# Designing a nanobody against a Kitasatospora DUF952 domain-containing protein

Target sequence: MIYHLAPLDDWLHDPGRPYAAASLLTDGFIHCSADEQTVLAVANAFFAEAQGPLMALLIEESLVEPMVKWEAPDGEPPAGATPGILFPHVYGRLNRTAVVGLEKLERGPDGRWATLLPWS

Starting nanobody (both chains are numbered sequentially): QVQLVESGGGPVEAGGSLRLSCAASGRTDSIIYTAWFRQAPGKEREFLSVLLNFGDYTSIADSVKGRFTMSRDPAKITVYLQMNGLKPEDTAVYYCAAFHFRPNGGGRYRGGELDWGQGTQVTVSS

A model of the two together, with the target as the first chain:
Amino acid sequence: MIYHLAPLDDWLHDPGRPYAAASLLTDGFIHCSADEQTVLAVANAFFAEAQGPLMALLIEESLVEPMVKWEAPDGEPPAGATPGILFPHVYGRLNRTAVVGLEKLERGPDGRWATLLPWS
Amino acid sequence: QVQLVESGGGPVEAGGSLRLSCAASGRTDSIIYTAWFRQAPGKEREFLSVLLNFGDYTSIADSVKGRFTMSRDPAKITVYLQMNGLKPEDTAVYYCAAFHFRPNGGGRYRGGELDWGQGTQVTVSS
């Protein structure tokens, strides 16, 4: 199980085609995380000011059609990430059939992303 | 599997309005989102709008923003596409599609699937 953090609007954009995060154009791959602790760290590091719903896509790696490489972070990992973690990178558009679940991120009382809740 | 049936298409004069319906049946409890697409003759299928089935979030393509709106009934099994200010270039077959998990129950997801309706023709005369 790997996780991709996406604004809901990005995931729902052009839903008849494979999913593309903006990073596919800028970095050449889609950024994923290995666990929920790291997802929250990434959300607070890069999506602290995000408007609208923020989702974690639950991805079954064996169903992903593009190449997945597990790579060290560029520089320091986000604060609160699991120590020593590698980051799965999806080198191409993500086939939506690889998504096996959704979780929504919720802010705590301090306004930081604090929990992931199952979809529904 | 989820079965989808579109309705509400037909001929309409330019400037007119239509409301399309997409009724879902089958394993509807697994639907995550429902979307509208259209395909004009000789063109690729075009995304129009999407509605998240849990919550009220919708998104609509720039090409139809301000003219088309998407909604659903309170029971959340039928979605609608309200089309206003119709133009001849809106002539197309309109499809709904549903993205869903766990098509056969069992408490675990099996991966996502996008199921399509059969389409409804909209023809806008000048």
């Amino acid at each position: 199980m790997i996780y991709h953090l996406a604004p809901l609007d990005d995931w729902l954009h052009d839903p008849g085609r494979p999913y593309a995060a903006a990073s596919l154009l800028t970095d050449g791959f889609i950024h994923c995380s290995a666990d929920e602790q790291t997802v929250l760290a990434v959300a607070n590091a890069f999506f602290a000011e995000a408007q609208g719903p923020l989702m974690a896509l639950l991805i079954e790696e064996s169903l992903v059609e593009p190449m997945v490489k597990w790579e060290a972070p560029d520089g320091e990992p986000p604060a609160g990430a699991t120590p020593g973690i590698l980051f799965p990178h999806v080198y191409g558009r993500l086939n939506r059939t690889a998504v096996v679940g959704l979780e929504k991120l919720e802010r705590g009382p301090d306004g930081r992303w604090a929990t992931l809740l199952p979809w529904s | 599997q989820v079965q989808l049936v579109e309705s509400g298409g037909g001929p309409v004069e330019a400037g007119g309005s239509l409301r399309l319906s997409c009724a879902a049946s089958g394993r509807t409890d697994s639907i995550i989102y429902t979307a509208w697409f259209r395909q004009a003759p000789g063109k690729e299928r075009e995304f129009l709008s999407v509605l998240l089935n849990f919550g009220d979030y919708t998104s609509i393509a720039d090409s139809v923003k301000g003219r088309f709106t998407m909604s659903r009934d309170p029971a959340k099994i039928t979605v609608y596409l309200q089309m206003n200010g119709l133009k001849p270039e809106d002539t197309a077959v309109y499809y709904c599609a549903a993205f869903h998990f766990r098509p056969n129950g069992g408490g675990r997801y099996r991966g996502g699937e996008l199921d399509w309706g059969q389409g409804t023709q909209v023809t806008v005369s000048s």

All structures and binding effects here are computed, and none has been tested experimentally.

## The CDR loops around the target's W11 and V99

Problem: Could I32->V + G55->L strengthen predicted binding? The binder's I32 (CDR1) grazes the target's L102 and W119, while G55 (CDR2) has no steady contact.

Solution: Yes, it likely does, and this design becomes the parent for further substitutions. V32 rests against the target's W11, and L55 brushes L8 and P53. Either hydrophobic contact could explain the gain.

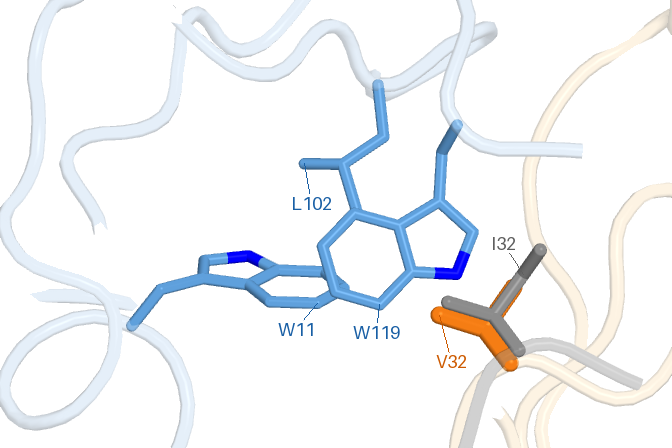
I32->V near the target's W11, L102 and W119, with the old side chain gray, the new one orange and target residues blue. The close-ups each come from a single predicted structure, whose polar contacts are dashed; the discussion ignores those that don't recur across predictions.

Problem: Is G111->A predicted to be enhancing, neutral or detrimental? This CDR3 glycine skims the target's L63, T97, V99 and V100.

Solution: Detrimental, so the parent stays. A111 packs against T97, but neighboring G112 loses its backbone hydrogen bond to the target's V99. The added methyl may disturb the loop's shape.

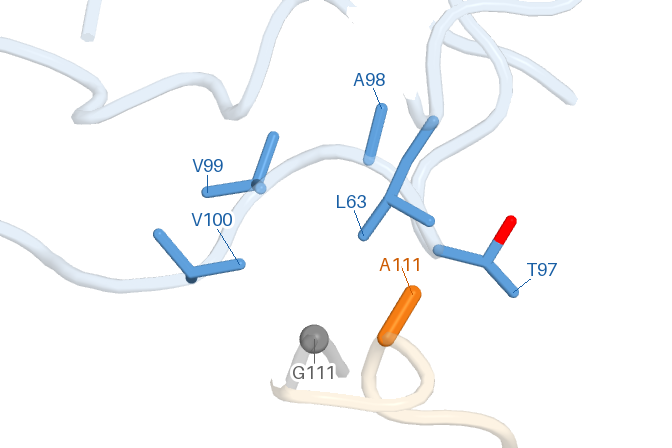
G111->A beside the target's T97, V99 and V100.

Problem: Is Y33->Q a predicted upgrade or downgrade? Y33, in CDR1, lies against the target's W11, L12 and P15 and hydrogen-bonds to P15's backbone.

Solution: A downgrade. Q33 hydrogen-bonds to W11, which apparently cannot replace a ring covering this nonpolar patch.

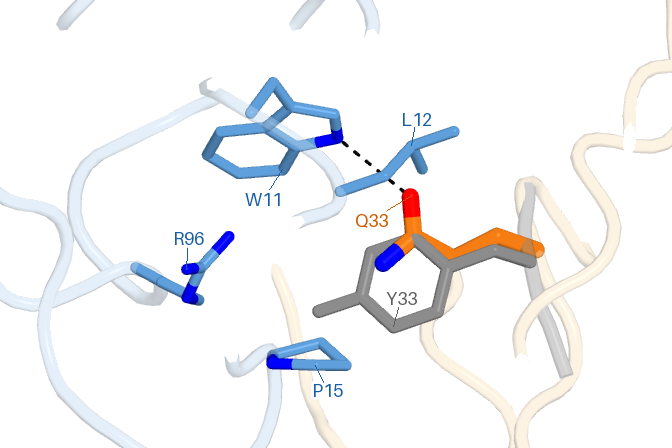
Y33->Q with the target's W11, L12 and P15.

Problem: How does Y33->V + V50->R affect the computed favorability of binding? V50, in CDR2, shares the target's L12 and P15 with Y33.

Solution: It drops sharply, and no reliable pose emerges. Removing the ring or putting a charge against nonpolar residues could each be responsible.

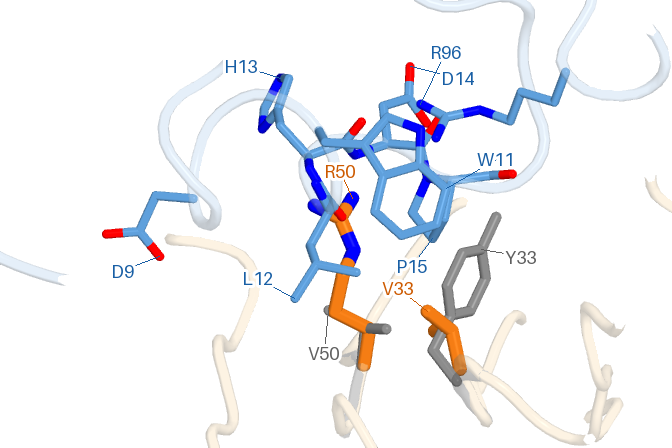
Y33->V + V50->R overlaid on the parent's pose, near the target's W11, L12 and P15.

Problem: If the parent acquires V32->R, which way should binding move? V32 sits against the target's W11.

Solution: Far downward, most likely. The model cannot place the binder confidently, perhaps because arginine is too long and polar for a spot that accommodates valine or isoleucine.

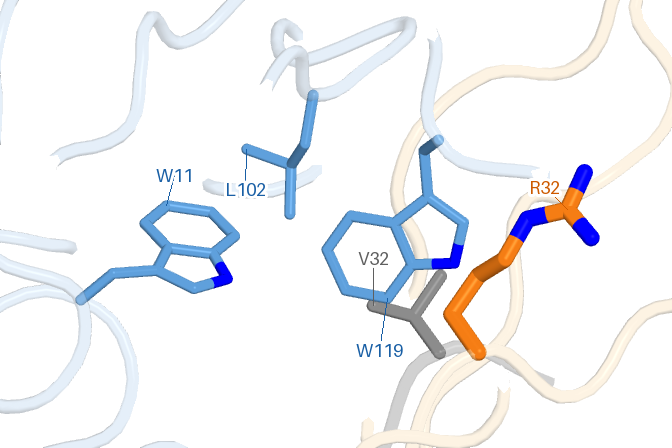
V32->R near the target's W11, L102 and W119.

Problem: Could F101->I boost predicted binding? F101, in CDR3, lies along the target's V99, V100, G101 and L102.

Solution: No, it likely weakens binding greatly, leaving no trustworthy pose. Isoleucine is also hydrophobic, but its branched shape probably cannot cover this stretch as a flat ring does.

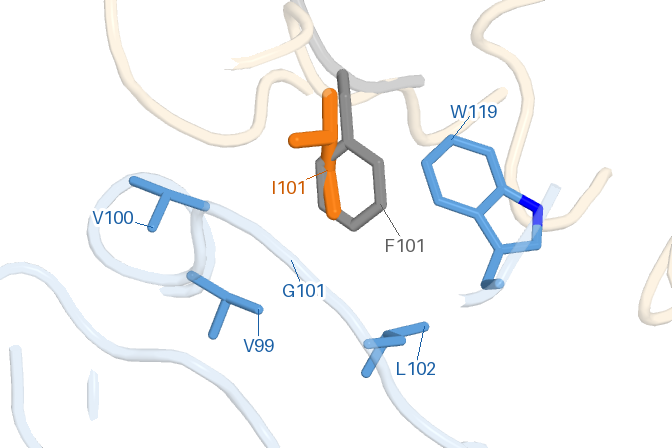
F101->I beside the target's V99 through L102.

Problem: Would Y33->K be enhancing, neutral or detrimental in the model? The parent's Y33 covers the target's W11, L12 and P15.

Solution: Strongly detrimental, with no dependable pose. Like glutamine and valine, lysine lacks the ring this patch seems to need, and it adds a charge.

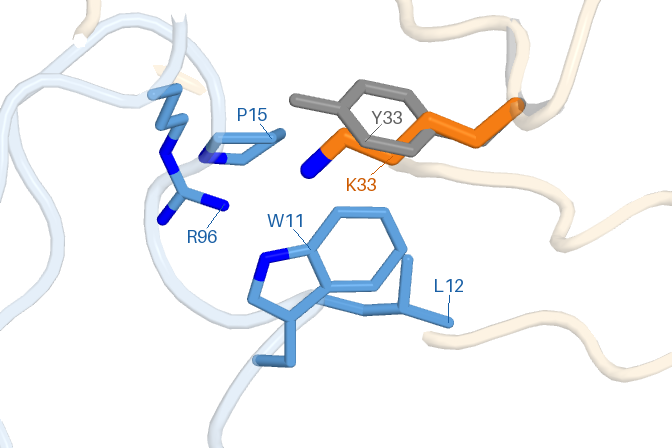
Y33->K overlaid on the parent's pose, near the target's W11, L12 and P15.

Problem: For predicted binding, is G112->S an upgrade or a downgrade? G112, in CDR3, makes backbone hydrogen bonds with the target's T97 and V99.

Solution: A large upgrade, and the new parent. S112 only grazes T97, but the binder's G111 now bonds to T97 backbone to backbone, R110 packs against the target's L63, and L52 reaches L12. Serine may help indirectly, by settling the loop into a better register.

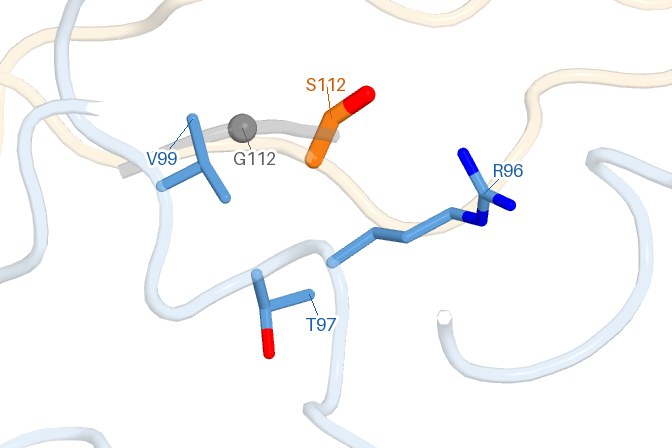
G112->S near the target's R96, T97 and V99.

## The target's W119 and R96 and their neighbors

Problem: What does F54->N do to the computed favorability of binding? F54, in CDR2, rests on the target's M55 and W119.

Solution: It goes down. N54 keeps W119 but loses M55. The binder's L52 and L55 gain contact with W119 while V32 and F101 lose it. A small amide probably covers this hydrophobic surface less well.

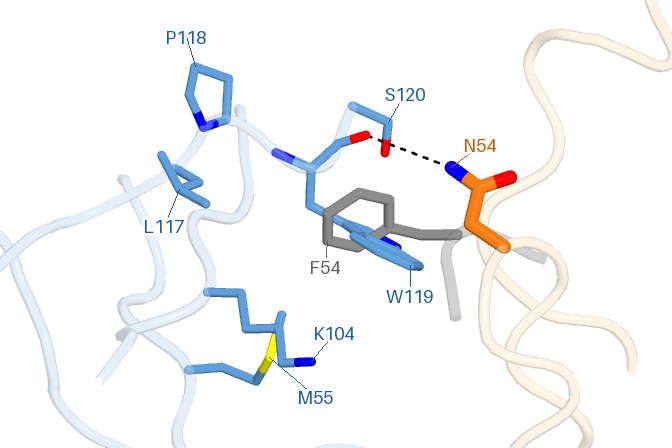
F54->N with the target's M55 and W119.

Problem: With F101->Y + L114->V, which way should binding move? F101 touches the target's V99, V100, G101 and W119, while L114 (CDR3) skims P15 and G16.

Solution: Steeply downward, most likely. The pose shifts, neither new residue holds a steady contact, and Y33 leaves the target's W11. The extra hydroxyl may not fit, though its effect cannot be separated from valine's.

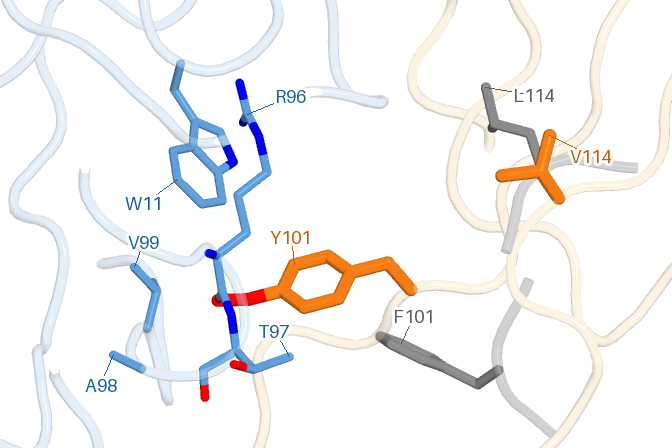
F101->Y + L114->V, with the parent laid onto the new pose near the target's W11, R96 and V99.

Problem: Could F99->Y improve predicted binding? F99, in CDR3, packs against the target's W11 and R96.

Solution: Yes, it likely does, and it is carried forward. Y99 keeps that packing and hydrogen-bonds to R96's backbone, so the hydroxyl plausibly pays its way. The binder's Y33 and R110 also gain bonds to the backbones of P15 and T97, respectively, while G111 loses its bond to T97.

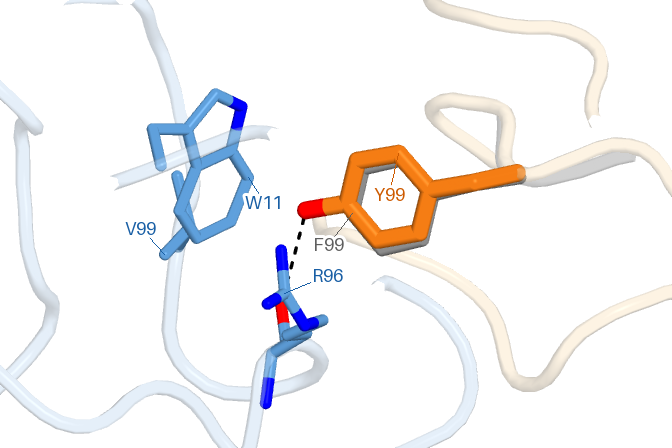
F99->Y with the target's W11, R96 and V99.

## The target's L8, L12 and L102, and the T97 edge

Problem: Is L52->F expected to enhance binding, leave it level or harm it? L52, in CDR2, contacts the target's L8 and L12.

Solution: It enhances predicted binding and joins the parent. F52 keeps both leucines and also reaches L102 and W119, suggesting that the ring fills space leucine leaves empty.

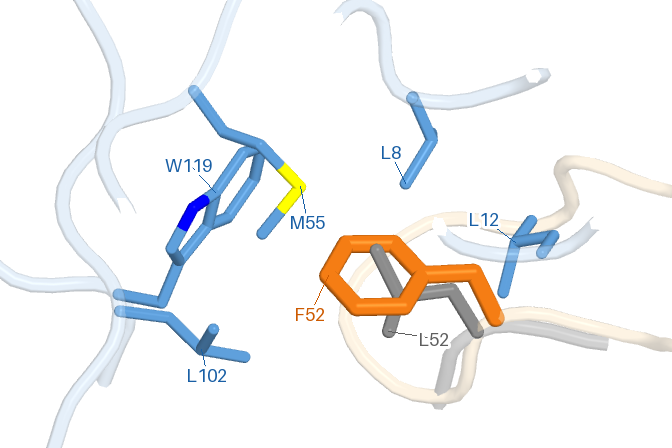
L52->F among the target's L8, L12, L102 and W119.

Problem: Is F101->M + L114->I a predicted upgrade or downgrade? F101 lines the target's V99 through L102, and L114 brushes P15 and G16.

Solution: A large downgrade. M101 touches the same residues and I114 still grazes P15, so these contacts explain little. The binder's R110 loses its packing and a hydrogen bond at the target's T97, and E113 loses contact there too, hinting that either substitution unsettles CDR3.

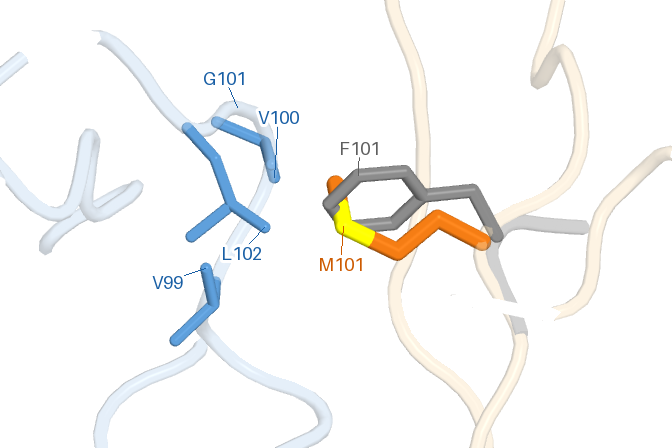
F101->M beside the target's V99 through L102.

Problem: How does computed binding respond to F52->I + L114->E? F52 bridges the target's L8, L12, L102 and W119, while L114 lightly touches P15 and G16.

Solution: It becomes far less favorable. I52 retains only L12, E114 grazes P15, and the binder's Y33, V50 and Y57 lose contacts, although S112 gains hydrogen bonds to the target's backbone. Lost packing is a plausible cause, but the new charge may contribute.

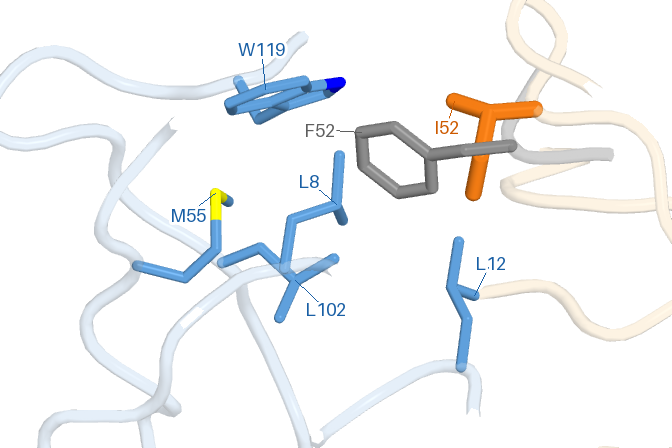
F52->I among the target's L8, L12, L102 and W119.

Problem: If the parent takes on F52->Q, where should binding go? F52 occupies the hydrophobic cluster of the target's L8, L12, L102 and W119.

Solution: Far downward, most likely, with no convincing pose. Glutamine probably finds few partners for its amide here, consistent with phenylalanine and leucine both faring better.

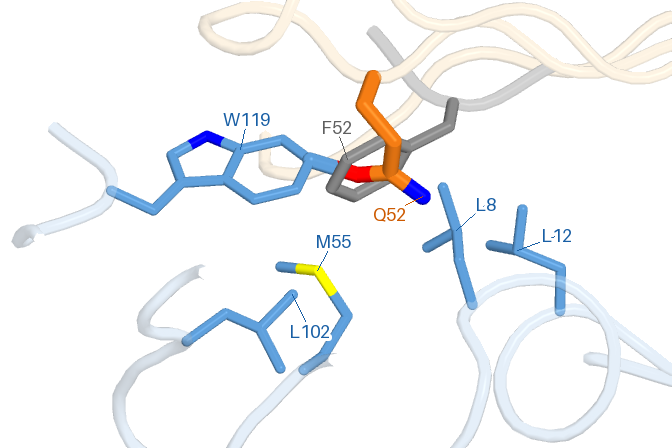
F52->Q among the target's L8, L12, L102 and W119.

Problem: Could Y57->K + R110->W tighten predicted binding? Y57 (CDR2) packs against the target's L8, D9 and L12 and hydrogen-bonds to D9. R110 (CDR3) lies against L63 and T97 and hydrogen-bonds to T97.

Solution: No, it likely weakens binding severely, and the pose becomes uncertain. Both substitutions replace a side chain that combines packing with hydrogen bonding, so either could be to blame.

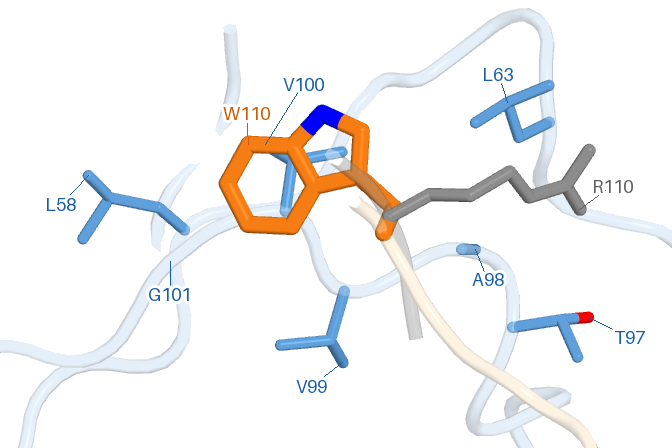
R110->W overlaid on the parent's pose, near the target's L63 and T97.

## What this target wants from a binder

The best design carries I32->V + L52->F + G55->L + F99->Y + G112->S. It has a confidently modeled interface and is predicted to bind far better than the start.

Its sequence: QVQLVESGGGPVEAGGSLRLSCAASGRTDSIVYTAWFRQAPGKEREFLSVLFNFLDYTSIADSVKGRFTMSRDPAKITVYLQMNGLKPEDTAVYYCAAYHFRPNGGGRYRGSELDWGQGTQVTVSS

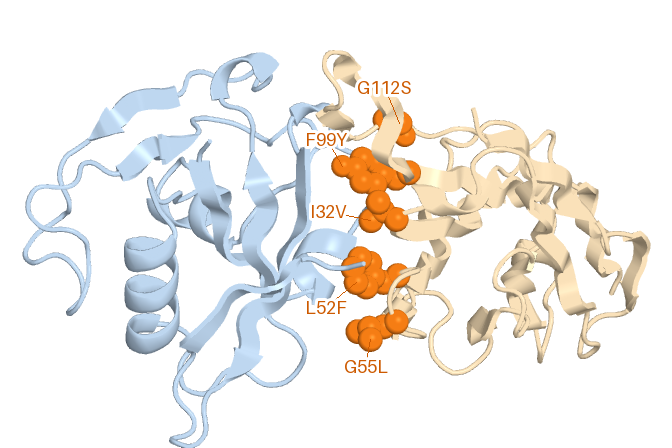
The whole final complex, with the target pale blue, the binder pale orange and side chains that differ from the start as orange spheres.

The predictions favor aromatic rings over the target's hydrophobic surface: Y33 on W11, L12 and P15, F52 between L8, L12, L102 and W119, F54 on W119, and F101 along V99 through L102. Smaller nonpolar residues suit binder positions 32, 50 and 55, though the evidence there comes mostly from paired substitutions.

Polar groups are favored where they find a partner while keeping their packing, as Y99 does at the target's R96, Y57 at D9 and R110 at T97. The CDR3 backbone appears to matter too, with glycine preferred over alanine at 111 and serine over glycine at 112.

The predictions argue against charges at 32 and 33, and against amides replacing the rings at 33, 52 and 54. They also favor leaving F101 alone, since every design that changes it fares much worse.